# A helical minibinder against a Rhodococcus repeat protein

A tryptophan set among leucines and alanines was the landmark of this site on the tetratrico peptide repeat group 5 domain-containing protein from Rhodococcus.

Target sequence: MQSWDDRIAEFWRDADDTDPARMRAQIDQLLSPAECSDARGLFERASLEDFLGDESAAVPLYEASLSQGLDLDRENRARIQLASSLRNLGRQDDALQMLAEFEFSTEYLPARDAFVALALWDKGDGAQALRNALQAADPALGRYRRAIEAYAAELFDDRQP

Starting minibinder, 86 residues: GDDDGDDEERRERRKERLKKRLRALIAGLKAGVKAAEDPIAFSEYIILYWIARRALRRVKKAKTDAEVNAASFFFIVLFLMHAALQ

This is the structural model for those sequences.
């Protein structure tokens, strides 16, 4: 028998958003009735709706998952994913609040800062958004600095009509 | 005149560049999902893979310079996040 984590990992490795009905059926078979309503199951169901592009369905599932209580690692991931969905729905202030109110583990700070940057851009704070994006990627800047500078220069040149 | 056609042609060239870059990024992220052996690495790659696919859809739908600018910034952030995973 596979562990729950192994079954979930296999499900995501085979994920194919061109067949949403199959994916929904697969996750329904994967989760027992009790697991469908516990925090881990709610998180995976939210992630599926997120993957399929239905952020309106994903958000309440993420919120229910967080309300029931997740282990620290899943809570970090759920908050990042929830913020991403909130941003896609146009709820930038809610996304920023989600990202600010929680003390993320160090390994998740680059992702947190990246989504802060995206939300700030959506709100018209382009200079601050760029600063936060560069901060999020600081360990990688050395190897990719020229590419990043070229893309940024391209964007700012292209923004002027 | 050339001026009006040049602006729209420039926007379409920007979109084609972004699509090409995002497809390359998506392919790299999918490879990371398949290669990931621990839950943290798997989660980092799969989340970024989903978001990069959304960014590609946004470029495809973009009709204004503002939408293309937002998609371009989105690509830059995704490129940085992917670089950090490597």
């Amino acid at each position: 028998m596979q562990s729950w984590d192994d079954r979930i990992a296999e499900f995501w490795r085979d994920a194919d958003d061109t067949d949403p009905a199959r994916m929904r059926a697969q996750i329904d078979q994967l989760l027992s009735p009790a697991e469908c309503s516990d925090a881990r199951g709610l998180f995976e169901r939210a992630s599926l709706e997120d993957f399929l592009g239905d952020e309106s369905a994903a958000v309440p599932l993420y919120e229910a998952s967080l309300s029931q209580g997740l282990d620290l690692d899943r809570e970090n991931r759920a908050r990042i994913q929830l913020a991403s969905s909130l941003r896609n729905l146009g709820r930038q202030d809610d996304a920023l609040q989600m990202l600010a109110e929680f003390e993320f583990s160090t390994e998740y700070l680059p992702a947190r800062d990246a989504f802060v940057a995206l939300a700030l851009w959506d709100k018209g704070d382009g200079a601050q958004a760029l600063r936060n994006a560069l901060q999020a990627a600081d360990p990688a800047l050395g190897r990719y600095r020229r590419a990043i500078e070229a893309y940024a220069a391209e964007l700012f040149d292209d923004r002027q009509p | 005149g050339d001026d009006d056609g040049d602006d729209e042609e420039r926007r379409e060239r920007r979109k084609e560049r972004l699509k090409k870059r995002l497809r390359a990024l998506i392919a790299g992220l999918k490879a990371g999902v398949k290669a990931a052996e621990d839950p943290i690495a798997f989660s980092e790659y799969i989340i970024l893979y989903w978001i990069a696919r959304r960014a590609l859809r946004r470029v495809k739908k973009a009709k204004t310079d503002a939408e293309v600018n937002a998609a371009s910034f989105f690509f830059i952030v995704l490129f940085l996040m992917h670089a950090a995973l490597q």

The binder's third helix lay along the hydrophobic surface around that tryptophan, target Trp121. Its second helix crossed a mix of aromatic and charged residues, and its first offered arginines to the target's acidic C-terminal end. All structures and binding effects described here were computed, and none was measured.

## The tyrosine patch and the acidic edge

The first mutant had glutamate in place of Ala83, which rested against target Tyr144. It scored below the starting design and was dropped. The calculation could not place the mutant reliably, so a poor fit of the larger, charged side chain beside the ring was only a guess.

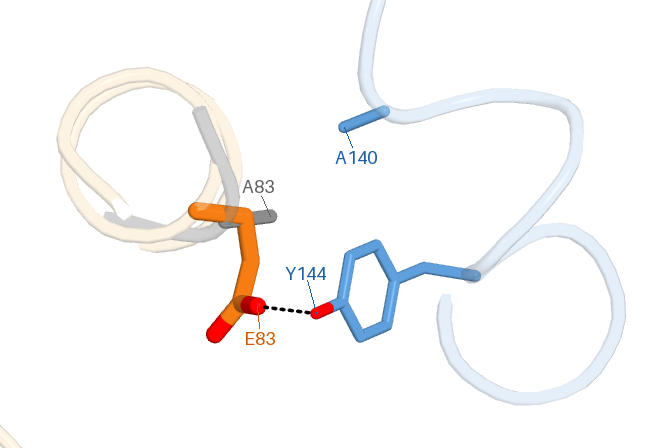
Glutamate (orange) in place of Ala83 (gray), with target Ala140 and Tyr144 (blue). Each close-up shows one of several predicted models, with close polar atoms joined by dashes; a bond that most other predictions lack is treated as absent in the text.

Next came tyrosine in place of Leu48, which had no lasting contact, together with lysine in place of Arg54, which formed salt bridges to target Asp50 and Glu55 and a hydrogen bond to Ser84. The predicted effect was positive, and this became the running best. Tyr48 lay against target Ala111 and hydrogen-bonded to its backbone, while Lys54 kept both salt bridges but lost the serine. The tyrosine's reach and hydroxyl offered a plausible explanation, though this mutant could not separate the two mutations.

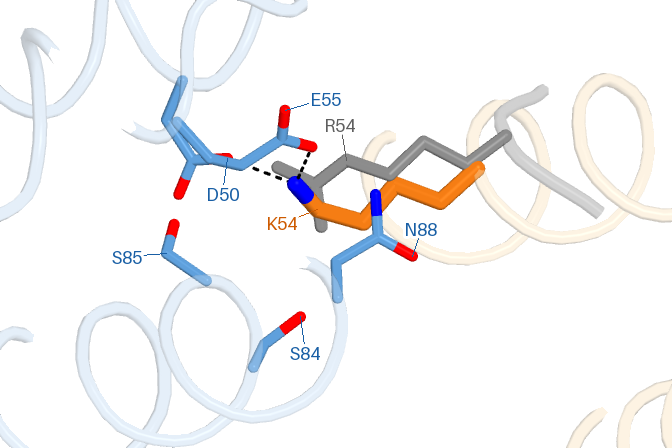
Lysine in place of Arg54, with target Asp50, Glu55 and Ser84.

Lysine in place of Arg14, the salt-bridge partner of target Asp158, was combined with aspartate in place of Phe79, which nestled among target Tyr144, Ala147 and Tyr151. The calculation disfavored the pair. Lys14 only grazed target Glu154, and Asp79 hardly reached Tyr151. A short carboxylate probably made a poor substitute for a ring on this aromatic surface, but the lost salt bridge may also have counted.

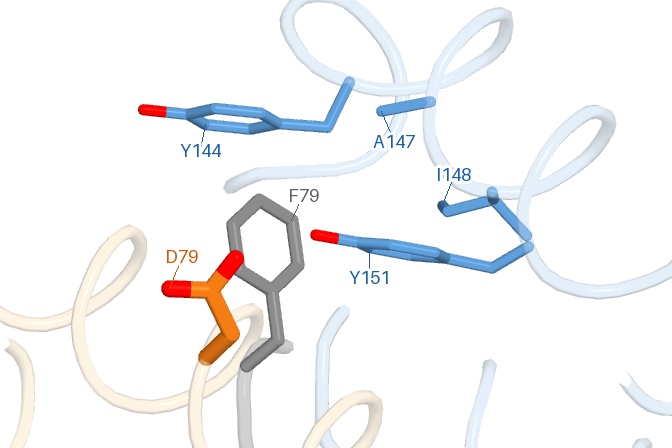
Aspartate in place of Phe79, with target Tyr144, Ala147 and Tyr151.

## The central helices, from Arg77 to Trp121 of the target

Another mutant put phenylalanine in place of both Ala70, which brushed target Trp121, and Met81, which lay across target Pro110, Ala114, Ala136 and Ala137. It scored far below the running best. Phe70 met target Trp121 and Asp122, while Phe81 picked up Ala111 but left Ala136 and Ala137. Rigid rings may have kept the third helix from seating closely, although neither could be blamed individually.

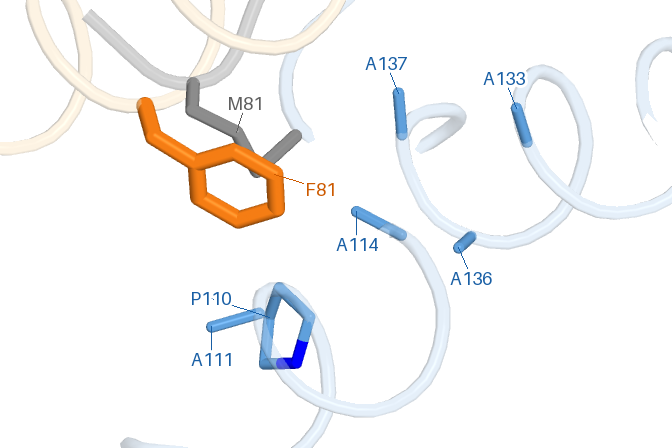
Phenylalanine in place of Met81, with target Pro110, Ala111, Ala114, Ala136 and Ala137.

Glutamate was then tried in place of Ile51, which leaned on target Phe115. This was strongly favored by the calculation and carried forward. Glu51 still touched that ring, and it added contact with target Leu118, a hydrogen bond to Ser84 and a salt bridge to Arg87. The position apparently straddled a boundary, where glutamate's methylenes suited the hydrophobic side and its carboxylate the polar side.

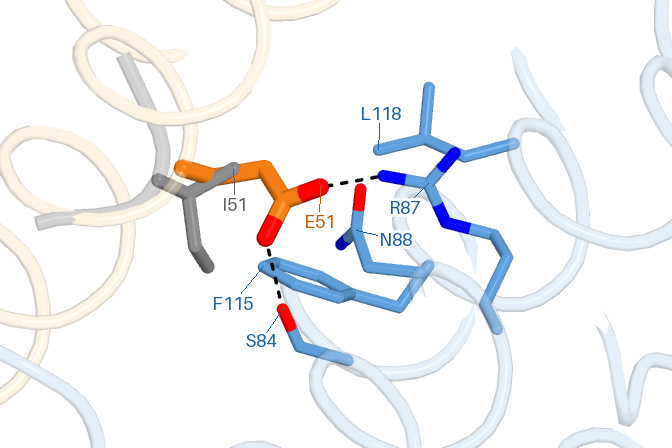
Glutamate in place of Ile51, with target Ser84, Arg87, Phe115 and Leu118.

Alanine in place of Ser43, which touched target Arg77 and Tyr108, came with leucine in place of Tyr48, which engaged target Ala111 and Phe115. The predicted effect was large and negative. Ala43 kept only the arginine contact, and Leu48 found no steady partner. Losing the tyrosine's hydrogen bond and ring contacts looked the likelier cause, though the pair alone could not establish that.

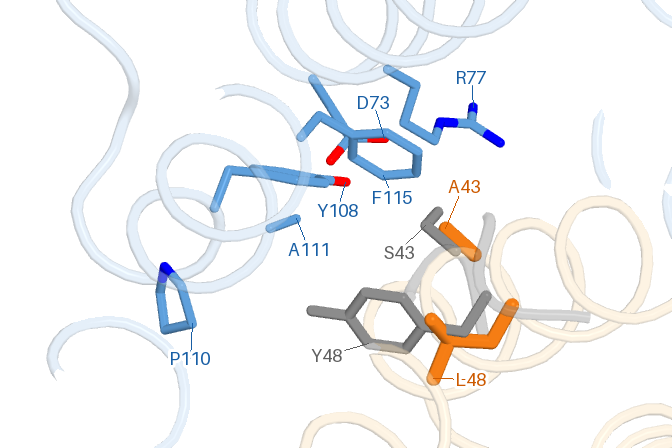
Alanine in place of Ser43 and leucine in place of Tyr48, with target Arg77, Tyr108, Ala111 and Phe115.

Valine went in place of Phe73, whose ring sat among target Ala117, Leu118, Trp121, Ala129 and Ala133. The mutant fell far below the running best. Val73 touched target Trp121 and Leu155 but none of the alanines, suggesting that their small side chains left a hollow too deep for valine to fill.

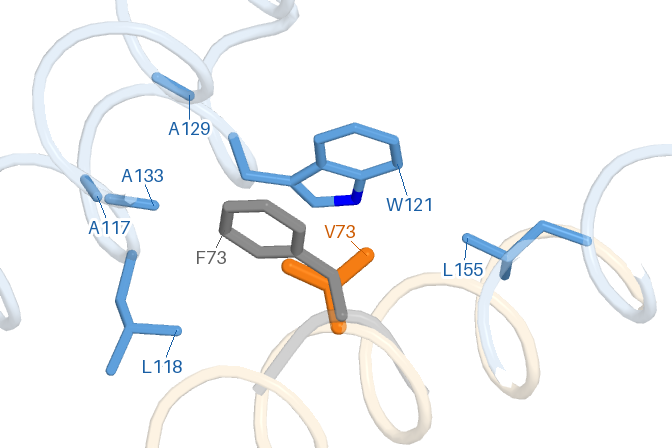
Valine in place of Phe73, with target Ala117, Leu118, Trp121, Ala129 and Ala133.

One position along, alanine was put in place of Phe74, which contacted target Arg87, Leu118, Trp121 and Asp122. The calculation favored it, making it the running best. Ala74 only skimmed target Arg87 and Leu118, while binder Arg58 regained a hydrogen bond to target Asn88. For all its contacts, the ring may have crowded the polar groups around target Arg87.

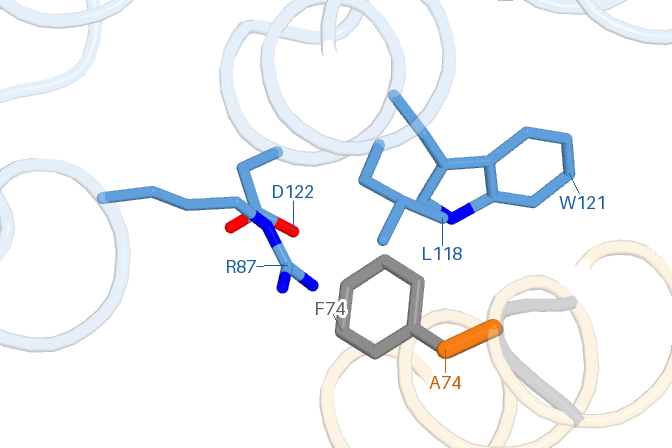
Alanine in place of Phe74, with target Arg87, Leu118, Trp121 and Asp122.

## The second helix and its neighbors

Leucine in place of Phe42 altered a residue lying against target Ala9 and Arg13. The predicted effect was neutral, and phenylalanine stayed. Leu42 kept both partners, so an aromatic ring seemed unnecessary here. Backbone hydrogen bonds from binder Val33 and Lys34 to target Arg13 disappeared without evident cost.

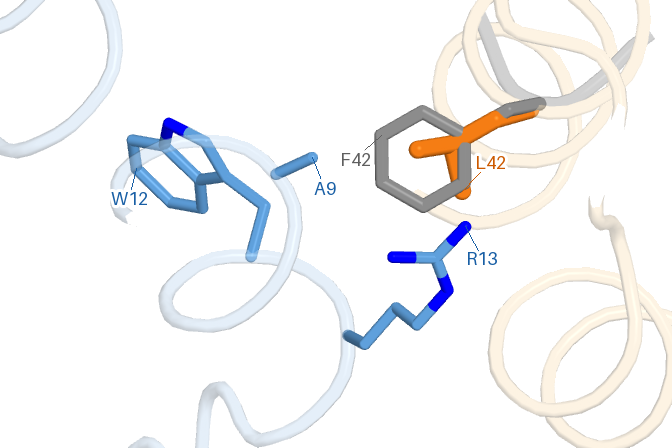
Leucine in place of Phe42, with target Ala9, Trp12 and Arg13.

Alanine in place of Ser43, beside target Arg77 and Tyr108, was now tested alone. It scored about level with the running best and was not adopted. Ala43 held both contacts, implying that the hydroxyl was dispensable and that the earlier double mutant had suffered mainly from losing binder Tyr48.

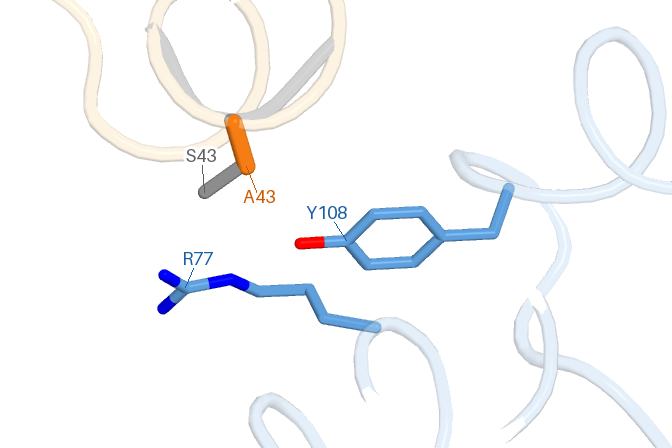
Alanine in place of Ser43, with target Arg77 and Tyr108.

The next mutant carried tryptophan in place of Ala36, a loop residue whose backbone hydrogen-bonded to target Arg13, and valine in place of Ile47, which touched target Ile80 and Phe115. It was heavily disfavored. Trp36 made no stable contact, the neighboring backbone bonds to target Arg13 vanished, and Val47 shifted to target Gln81. A disturbed loop, reduced hydrophobic packing or both could have been responsible.

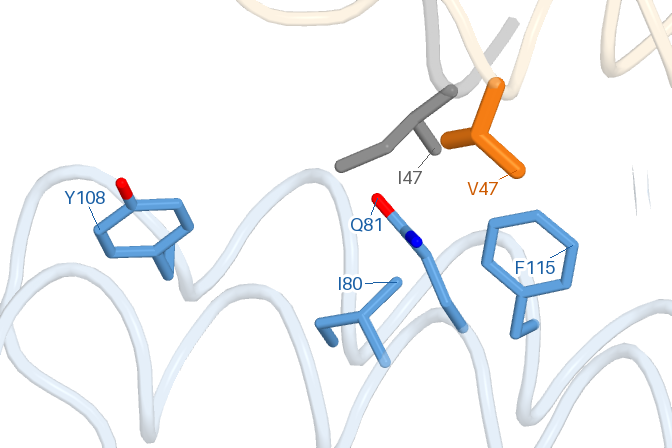
Valine in place of Ile47, with target Ile80, Gln81 and Phe115.

On the adjacent third helix, phenylalanine in place of Ala74 accompanied lysine in place of Ala84. The former alanine had lightly touched target Arg87 and Leu118, the latter Pro139, Ala140 and Arg143. Together the mutations scored below the running best. Phe74 recovered its old contacts and Lys84 reached target Pro110 and Ala137, but binder Tyr48 and Arg58 lost their hydrogen bonds. This fitted crowding at position 74, although the lysine's share was unknown.

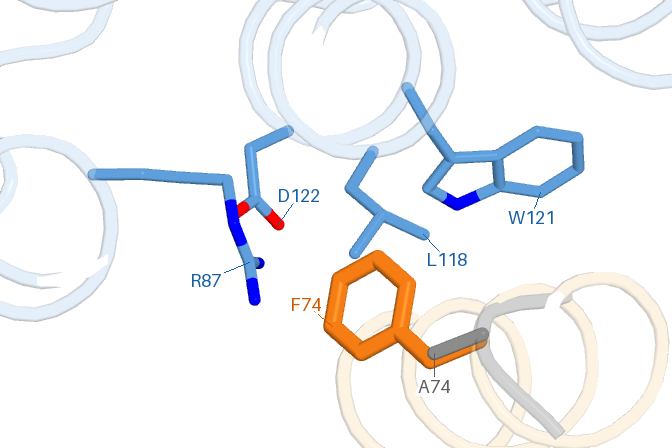
Phenylalanine in place of Ala74, with target Arg87, Leu118, Trp121 and Asp122.

Valine was tried in place of Tyr48, which lay against target Ala111 and Phe115 and bonded to the alanine's backbone. The predicted effect was strongly negative. Like leucine before it, Val48 made no persistent contact. Hydrophobicity alone seemed insufficient without tyrosine's length and hydroxyl.

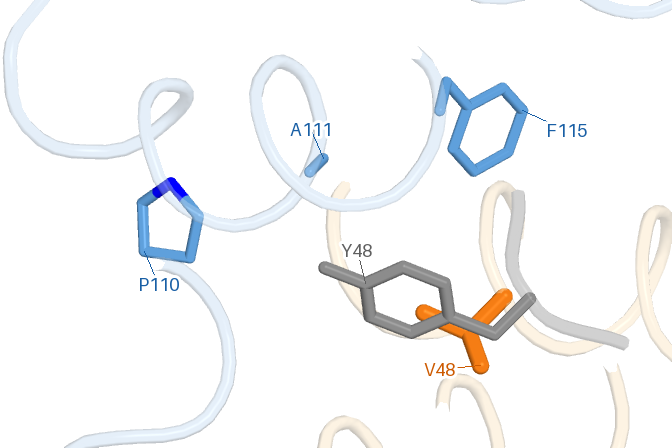
Valine in place of Tyr48, with target Pro110, Ala111 and Phe115.

Asparagine in place of Arg53 changed a residue that paired with target Asp17, lay along Phe51 and hydrogen-bonded to that phenylalanine's backbone. This mutant scored far below the running best. Asn53 retained none of these interactions, presumably because the amide lacked both arginine's reach and its charge.

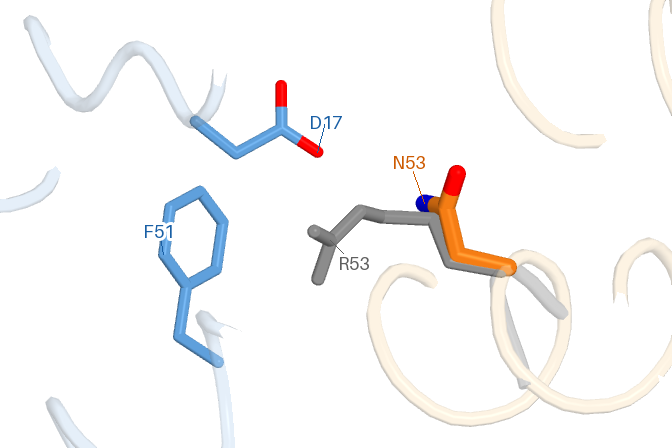
Asparagine in place of Arg53, with target Asp17 and Phe51.

Near the start of the second helix, tyrosine went in place of Ile40, a neighbor of target Glu107 and Tyr108. The calculation disfavored it. Tyr40 kept both contacts and added a hydrogen bond to the glutamate, but binder Ser43 left target Tyr108, and binder Tyr48 lost its bond to target Ala111. Accommodating the ring may have cost more than the new bond returned.

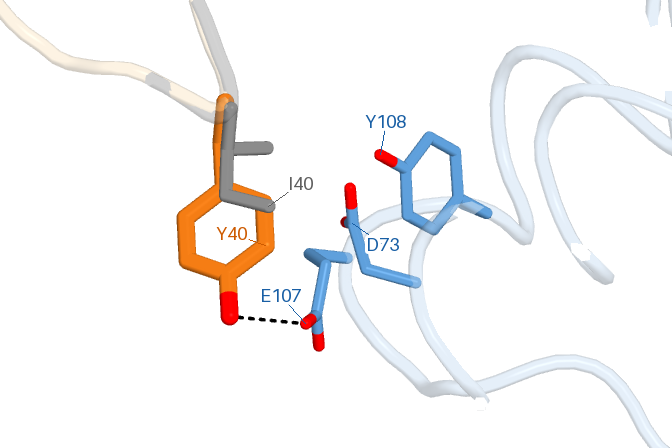
Tyrosine in place of Ile40, with target Asp73, Glu107 and Tyr108.

## The flanks of the third helix

Aspartate was put in place of Asn69, which rested on target Leu155. The prediction was essentially unchanged, and asparagine was retained. Asp69 gave up the leucine and only brushed target Trp121, suggesting that the original contact contributed little.

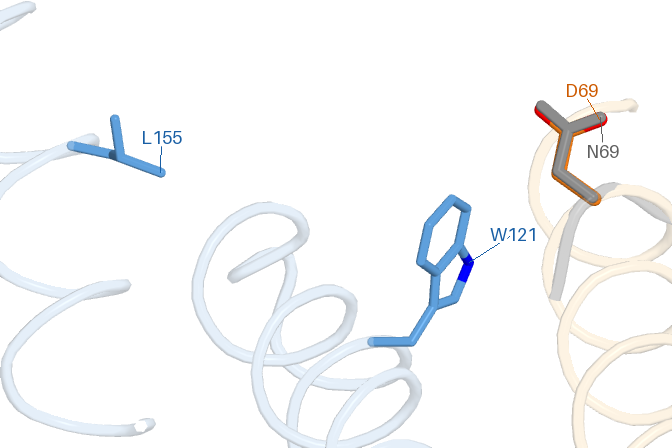
Aspartate in place of Asn69, with target Trp121 and Leu155.

Tyrosine in place of Phe75 added a hydroxyl to a ring that touched target Tyr151. The calculation was indifferent, so the running best stood. Tyr75 had no consistent target contact, which argued that this ring pairing was peripheral.

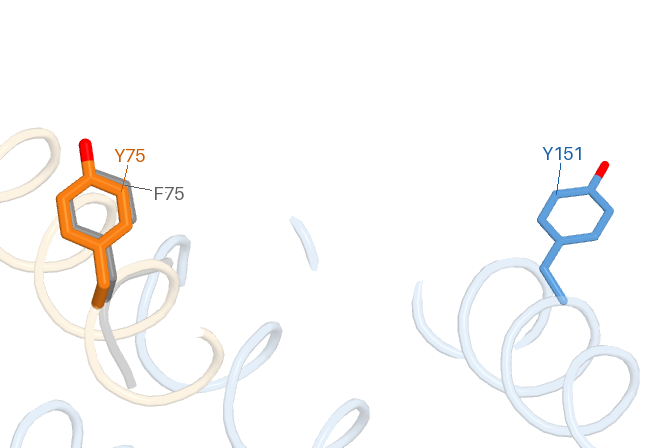
Tyrosine in place of Phe75, with target Tyr151.

Isoleucine went in place of Ala74, with its glancing contacts to target Arg87 and Leu118. The predicted effect was negative. Ile74 settled against the leucine, but binder Tyr48 again lost its hydrogen bond. As with phenylalanine, bulk here seemed to disturb interactions elsewhere.

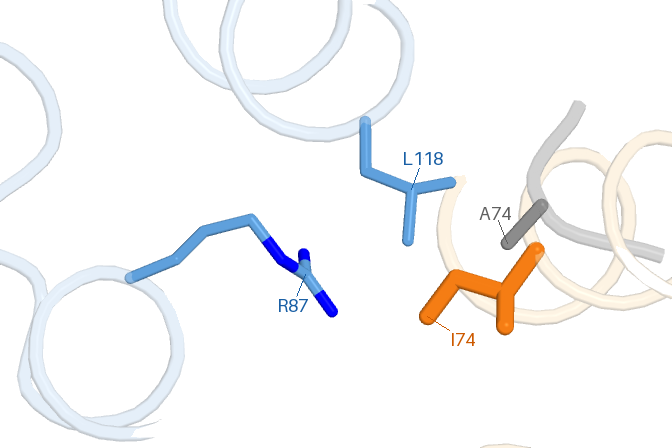
Isoleucine in place of Ala74, with target Arg87 and Leu118.

## The whole interface

The best design overall carried tyrosine in place of Leu48, glutamate in place of Ile51, lysine in place of Arg54 and alanine in place of Phe74. It scored far above the start, and its interface was predicted with confidence.

Final sequence: GDDDGDDEERRERRKERLKKRLRALIAGLKAGVKAAEDPIAFSEYIIYYWEARKALRRVKKAKTDAEVNAASFAFIVLFLMHAALQ

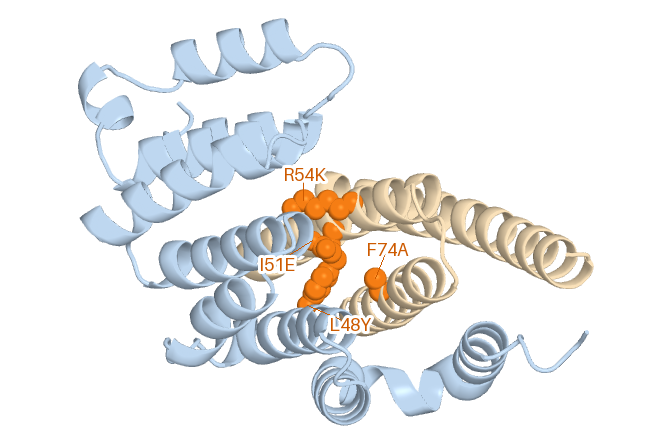
The final complex, with the target pale blue, the binder pale orange and side chains that differ from the start as orange spheres.

On the binder's second helix, the predictions favored side chains that combined packing with a polar tip: tyrosine at 48 for the backbone of target Ala111, glutamate at 51 for target Arg87 and Ser84, and arginine at 53 for target Asp17 and Phe51. On the third helix they favored phenylalanine at 73, filling the hollow by target Trp121, next to a small alanine at 74. Support for binder Ala36, Ile47, Lys54, Phe79 and Met81 was less direct, coming only from paired mutations, while positions 42, 43, 69 and 75 tolerated conservative changes.

The calculation argued against shortening the side chains at 48, 53 or 73, adding bulk at 40 or 74, and putting a carboxylate against the target's tyrosine patch at 83 or, less certainly, 79.